# Fitting a nanobody to a hydrophobic helix

A helix rich in leucine, valine and alanine offers a binder plenty of nonpolar surface but few polar anchors. The chemical problem is to cover that surface closely without crowding it or burying unpaired polar groups. Here the helix belongs to an ATP-grasp domain-containing protein from Hymenobacter, possibly one domain of it. All structures and binding effects below are computed, and none is measured.

Target sequence: MPDELLFVRQYVPLTADSERRFFVVAGTAYGAEKTSLPTALQPVLDALKPRLFYSLDVALTQAGVPVVVEVGDGQVSDLKEWTLVDFGASVLRSLAAVT

Starting nanobody: EVQLVESGGGVVQPGGSLRLSCAASGSDFSTNIMAWYRQAPGKQRELVALILPGDGSDSADSVKGRFTISRVNAKDTVYLQMNSLRPEDTALYYCYMLEIDYRGPRPYWGQGTLVTVSS

Predicted starting complex, target first:
């Protein structure tokens, strides 16, 4: 008995290799090598404001528009493009300051 | 109650070596991120090295090749092996632990152990 639903989703083509992981600590976003979170995404930070620590995976559309691909709970087992030293020097240090 | 107790600091001549230890208690050590930071007089605290619960570790560029972080989970202890010490390595060295569980991250600092490199 098939009970499948057909879902039609808007497909947004993304720019290859544009995905970056940001970590957010107490509302402040940190990018690897001091990359800044695109300001167009500030509403995402505002909507998630009660969360102390989380991650955002951000990519660019082929038109250059930043979009959030994933909101994560800040699992540090996969740092993506971050080096350990960058992570320790920014994200971990910031966590110590706010807790 | 979580506690971090550093030891092994002291006075050493340039080119010498020291091994710092940080004993942790009150937490499940094997699942935590451990790190060493240092603070020289008049400067901000800076990362020296960090080690993940698994195999990943790294040292800051300023000490890479000279300082190595390691951990022994059976002893709840993290170490910093410091070789080829220089006067600019003089600082108060702090152990740092990030406890991560279901409810989020919780950082802890030790009280620090002083390393002085001078002739």
């Amino acid at each position: 008995m098939p009970d499948e639903l057909l879902f039609v989703r808007q497909y947004v083509p993304l720019t290859a290799d544009s995905e970056r992981r940001f970590f957010v600590v107490a509302g402040t976003a940190y990018g690897a090598e001091k990359t800044s979170l695109p300001t167009a995404l500030q509403p995402v930070l505002d909507a998630l404001k009660p969360r102390l620590f989380y991650s955002l995976d951000v990519a660019l559309t082929q038109a250059g528009v930043p979009v959030v691909v994933e909101v994560g709970d800040g699992q540090v087992s996969d740092l993506k493009e971050w080096t350990l030293v960058d992570f320790g020097a920014s994200v971990l240090r910031s966590l110590a300051a706010v807790t | 109650e979580v506690q971090l107790v550093e030891s092994g600091g002291g006075v050493v001549q340039p080119g010498g070596s020291l091994r710092l230890s940080c004993a942790a208690s009150g937490s499940d050590f094997s699942t935590n991120i451990m790190a060493w930071y240092r603070q020289a007089p008049g400067k901000q605290r800076e990362l020296v090295a960090l080690i993940l619960p698994g195999d990943g570790s790294d040292s800051a560029d300023s000490v890479k090749g000279r300082f190595t972080i390691s951990r022994v989970n059976a002893k709840d202890t993290v170490y910093l092996q410091m070789n080829s010490l220089r006067p600019e390595d003089t600082a108060l060295y702090y152990c740092y632990m990030l406890e991560i569980d279901y409810r989020g991250p919780r950082p802890y600092w030790g009280q620090g152990t002083l390393v002085t490199v001078s002739s």

Numbering runs sequentially along each chain, with no antibody scheme. The site centres on the target's helical residues from Leu84 to Ala96, flanked by Phe53 in a strand and Leu52, Val76 and Thr99 in loops. Each variant is made from, and compared with, the running best, initially the starting nanobody.

## Asp58Trp

Asp58Trp sharply reduces predicted binding. The binder's Asp58, in CDR2, rests against target Leu84 and Val85. Those nonpolar neighbours might seem to invite an indole ring, but the variant cannot be placed reliably on the target, perhaps because the ring needs too much room.

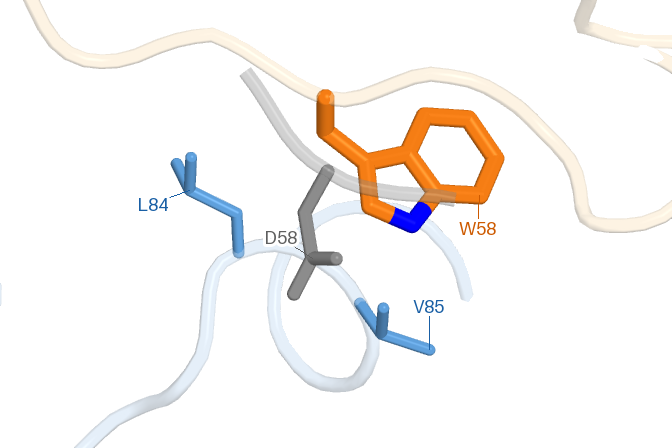
Asp58Trp beside target Leu84 and Val85, with the old side chain gray, the new one orange and target residues blue. Here and below, any dashes link polar atoms that lie close in one sampled model; the discussion ignores those that don't recur across predictions.

## Leu98Arg

With Leu98Arg, the predicted effect is strongly negative. This CDR3 leucine touches target Leu92 and Leu95, whereas arginine yields no dependable complex. A long, charged side chain is probably costly to bury between leucines.

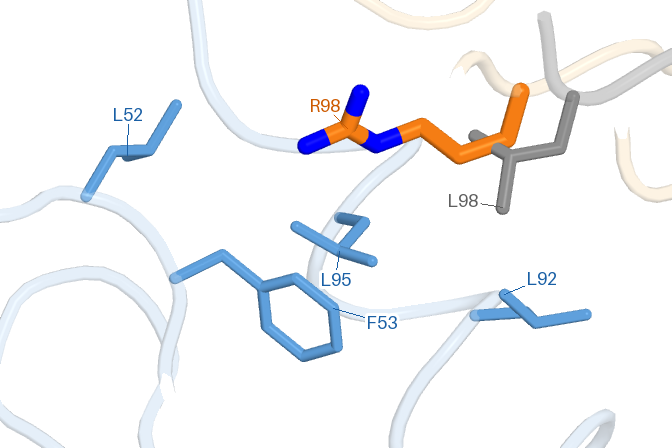
Leu98Arg with target Leu52, Phe53, Leu92 and Leu95.

## Asp58Phe

Asp58Phe underperforms badly in silico. Phenylalanine is smaller than tryptophan and wholly nonpolar, yet the aspartate's contacts with target Leu84 and Val85 again give way to an uncertain placement. Hydrophobicity alone does not appear to suit this position.

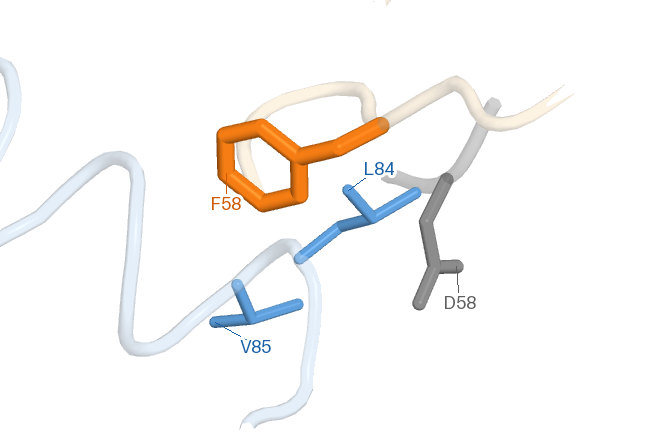
Asp58Phe beside target Leu84 and Val85.

## Leu52Ile

Predicted binding is reduced by Leu52Ile. The binder's Leu52, in CDR2, leans on target Leu84, while its isomer leaves the binding mode unresolved. Isoleucine branches nearer the backbone, so shape is the likely difference.

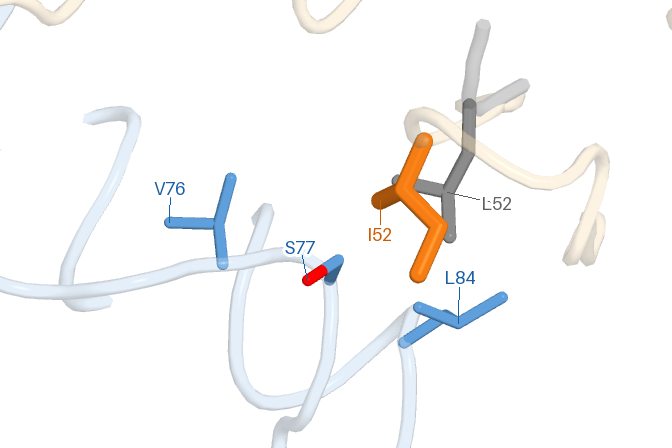
Leu52Ile near target Val76, Ser77 and Leu84.

## Tyr96Glu

Tyr96Glu has a large negative predicted effect. The binder's Tyr96, in CDR3, hydrogen-bonds to the backbone of target Leu92 and lies against Leu92 and Ala96. Glutamate, which gives no trustworthy model, lacks both the ring and the hydroxyl donor.

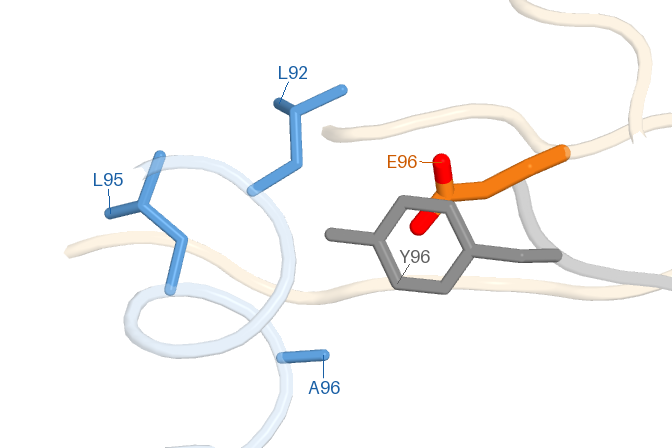
Tyr96Glu with target Leu92, Leu95 and Ala96.

## Tyr96Asp

Tyr96Asp also greatly reduces predicted binding, with no settled placement. A shorter carboxylate presumably shares glutamate's problem, putting charge beside target Leu92 and Ala96 while replacing neither of tyrosine's roles.

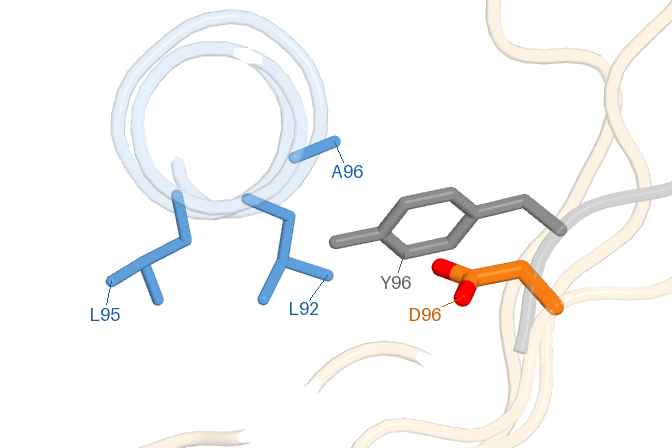
Tyr96Asp with target Leu92, Leu95 and Ala96.

## Leu52Tyr + Ser57Ala

Leu52Tyr + Ser57Ala heavily underperforms in silico. Both CDR2 residues originally face target Leu84, the serine only grazing it, and the new complex is too uncertain to read. A rigid ring may fit poorly, but the two mutations cannot be separated.

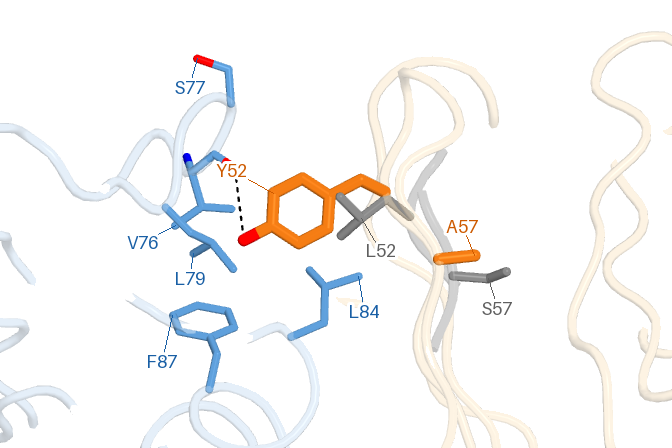
Leu52Tyr + Ser57Ala near target Val76, Ser77, Leu79, Leu84 and Phe87.

## Asp58Tyr + Asp101Leu

For Asp58Tyr + Asp101Leu, predicted binding falls steeply and no reliable arrangement emerges. The binder's Asp101, in CDR3, has no persistent target contact to lose. Another ring beside target Leu84 and Val85 is the natural suspect, though the leucine could disturb its own loop.

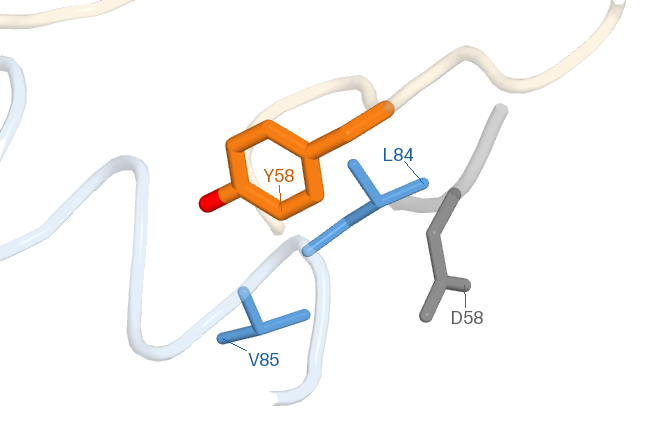
Asp58Tyr beside target Leu84 and Val85.

## Leu52Met

Leu52Met improves predicted binding and becomes the running best. Methionine keeps the contact with target Leu84 and also reaches Val76. Elsewhere, binder Leu50 gains target Leu92, while binder Tyr96 loses Ala96. An unbranched, flexible chain plausibly adapts to this space better than leucine, isoleucine or tyrosine.

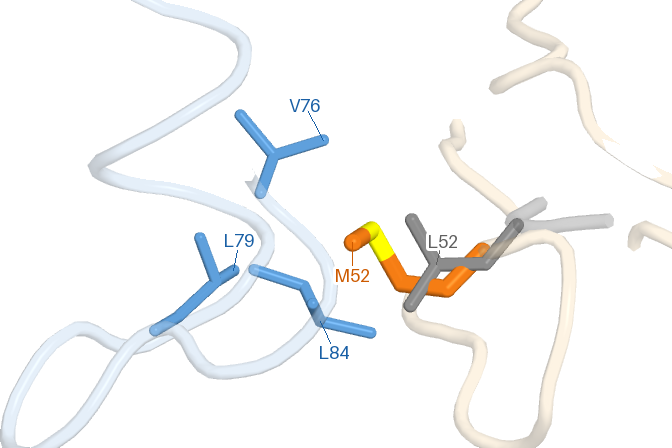
Leu52Met with target Val76, Leu79 and Leu84.

## Gly56Ser + Pro107Leu

The predicted effect of Gly56Ser + Pro107Leu is negative. In CDR2, serine only brushes target Leu84, as glycine does. In CDR3, leucine keeps proline's contacts with target Ala96 and Thr99 and adds Leu95. However, binder Arg45 loses its backbone hydrogen bond to target Arg93, and binder Leu50 loses Leu92. The added bulk may shift the interface, although neither mutation is isolated.

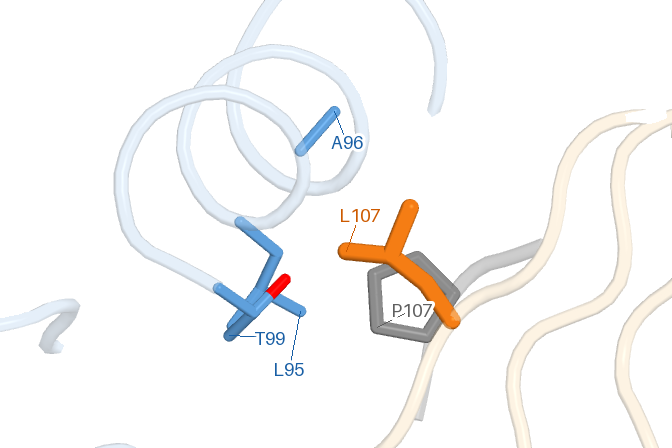
Pro107Leu with target Leu95, Ala96 and Thr99.

## Leu50Ile

Leu50Ile outperforms the running best in silico and takes its place. Either isomer at this CDR2 position touches target Leu84 and Leu92, and binder Met52 now loses Val76. The contacts do not explain the gain, and they show that reaching Val76 is not essential for the methionine.

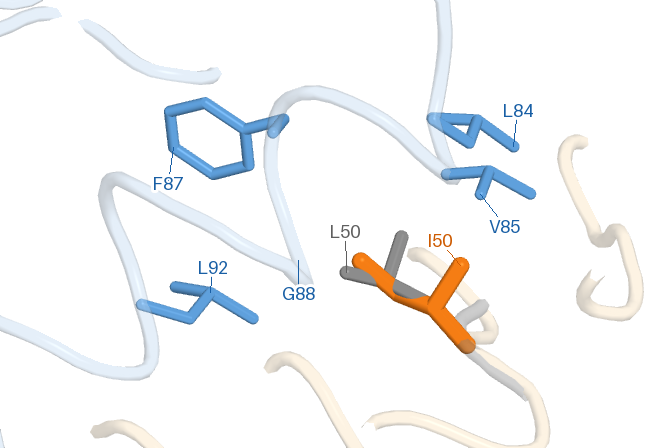
Leu50Ile with target Leu84, Val85, Phe87, Gly88 and Leu92.

## Tyr96Trp

Predicted binding is greatly reduced with Tyr96Trp. Tryptophan still touches target Leu92 and recovers Ala96, but the backbone hydrogen bond disappears. Binder Ile33 also loses target Leu92, and binder Pro107 loses Ala96. Together with the acidic variants, this suggests a need for tyrosine's particular ring size and hydroxyl position.

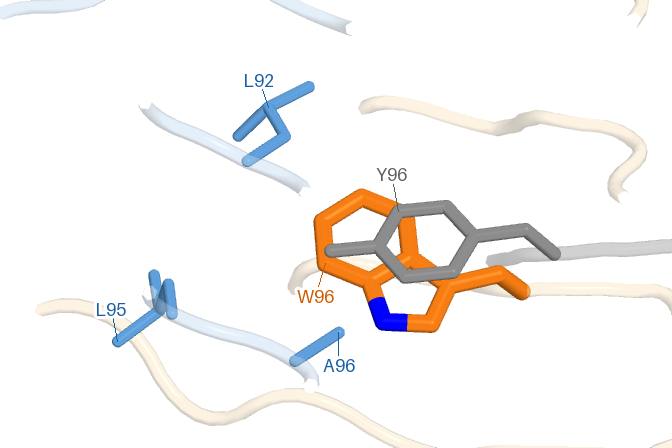
Tyr96Trp with target Leu92, Leu95 and Ala96.

## Gly56Pro

Gly56Pro leaves predicted binding essentially unchanged and is not kept. Like glycine, proline merely skims target Leu84, although binder Met52 picks up target Leu79. This peripheral position seems to tolerate a stiffer backbone.

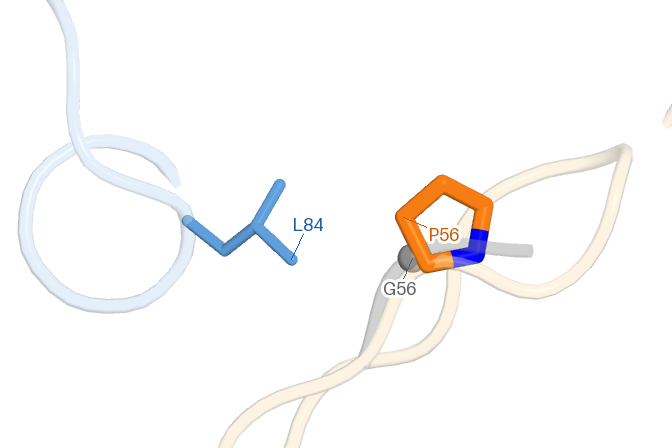
Gly56Pro near target Leu84.

## Leu98Ala + Pro107Thr

Leu98Ala + Pro107Thr has a positive predicted effect, and both mutations enter the running best. Alanine gives up leucine's contact with target Leu95 and scarcely reaches Leu92. Threonine covers Leu95, retains Ala96 and hydrogen-bonds to Thr99, which binder Pro105 now also touches. The smaller residue may make room for the polar one to settle, but neither can take sole credit.

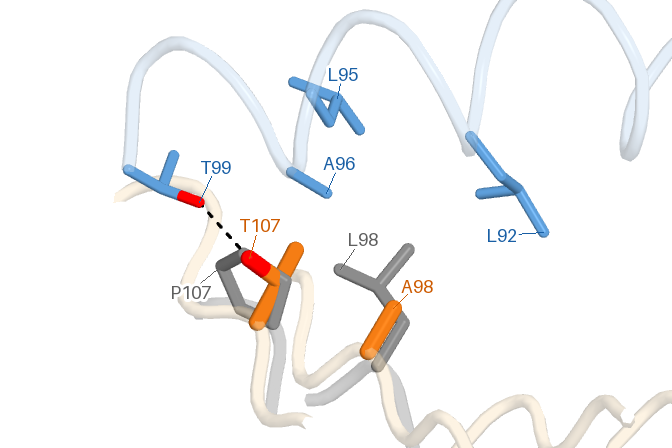
Leu98Ala + Pro107Thr with target Leu92, Leu95, Ala96 and Thr99.

## Thr107Leu

Thr107Leu markedly reduces predicted binding. Leucine touches target Leu95 and Thr99 but loses the hydrogen bond and the Ala96 contact, and binder Pro105 parts from Thr99. Both variants with leucine here underperform, suggesting that a compact residue fits best, especially one with a hydroxyl.

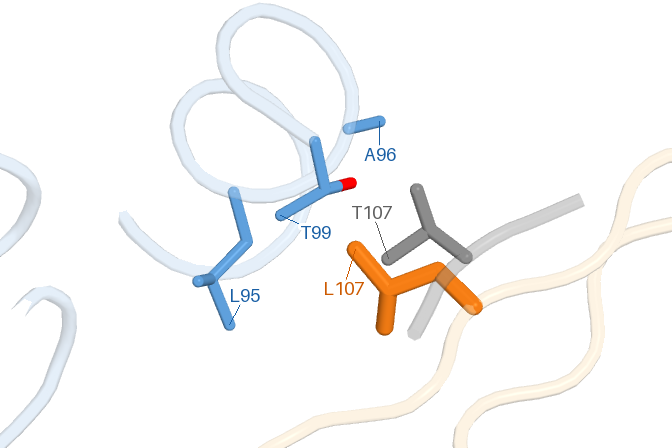
Thr107Leu with target Leu95, Ala96 and Thr99.

## Asp58Asn + Pro105Val

Asp58Asn + Pro105Val falls far short of the running best in silico, without a credible placement. Asparagine removes the charge beside target Leu84 and Val85. Valine replaces a CDR3 proline nestled among target Leu52, Phe53, Leu95 and Thr99, and may loosen the loop. Either mutation could be responsible.

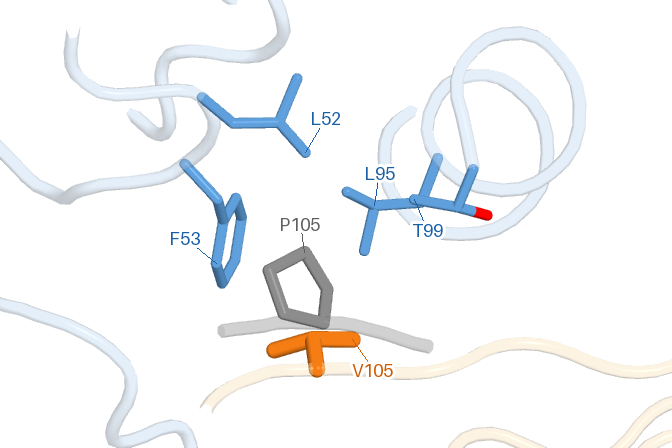
Pro105Val laid onto the earlier design's pose, with target Leu52, Phe53, Leu95 and Thr99.

## Asp58Leu

The predicted effect of Asp58Leu is severely negative, and the complex is again ill-defined. Leucine looks well matched to target Leu84 and Val85 and has no ring, so aromatic bulk cannot be the whole story. Every replacement tried removes the carboxylate, which may matter in a way the contacts do not reveal.

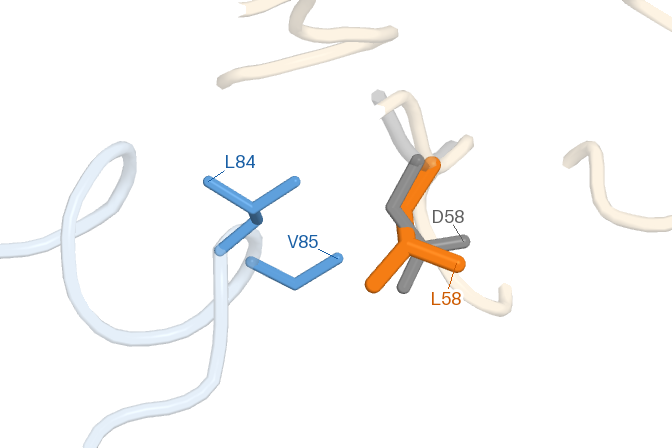
Asp58Leu beside target Leu84 and Val85.

## Gly56Ala

With Gly56Ala, predicted binding is about the same, so glycine stays. The added methyl makes only glancing contact with target Leu84, as glycine does, consistent with a position at the rim of the interface.

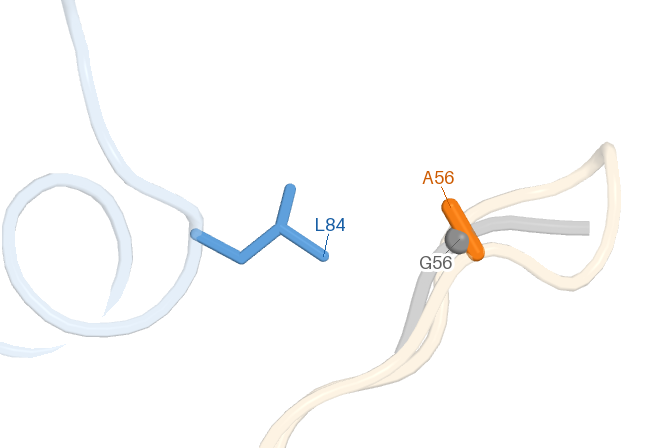
Gly56Ala near target Leu84.

## The resulting nanobody

The overall best carries Leu50Ile + Leu52Met + Leu98Ala + Pro107Thr. Its predicted binding is greatly improved over the start, and its interface is modelled with confidence.

Final sequence: EVQLVESGGGVVQPGGSLRLSCAASGSDFSTNIMAWYRQAPGKQRELVAIIMPGDGSDSADSVKGRFTISRVNAKDTVYLQMNSLRPEDTALYYCYMAEIDYRGPRTYWGQGTLVTVSS

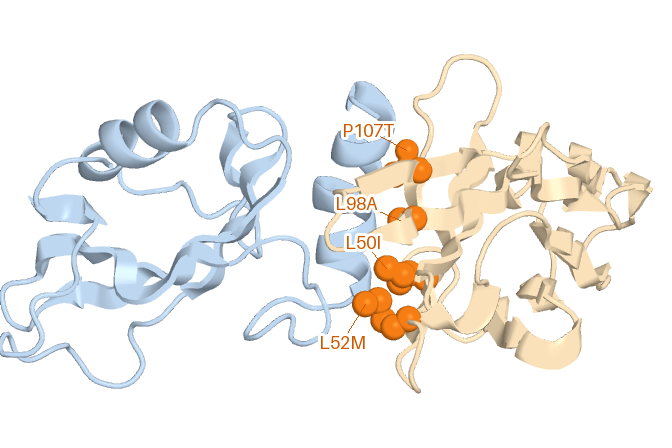
The whole final complex, with the target pale blue, the binder pale orange and side chains that differ from the start as orange spheres.

## What this target wants from a binder

The predictions favor aliphatic side chains around target Leu84 and Leu92, namely isoleucine at binder position 50 and flexible methionine at 52. They favor keeping binder Asp58, and Tyr96 with its hydrogen bond to the target backbone. Near target Leu95 and Thr99, they favor binder Thr107 paired with Ala98, alongside the retained Pro105.

Other binder residues support the modelled interface but are never varied. Tyr37 hydrogen-bonds to the backbone of target Gly88, and Gln44 and the Arg45 backbone bond to target Arg93. Ile33, Leu47, Ile100 and Trp109 supply nonpolar contact.

On the binder, the predictions argue against acids or tryptophan at 96, arginine at 98, isoleucine at 52, leucine at 107 and hydrophobic replacements at 58, while position 56 is tolerant. Even on this nonpolar helix, they favor close fit and well-placed hydrogen bonds over added hydrophobic bulk.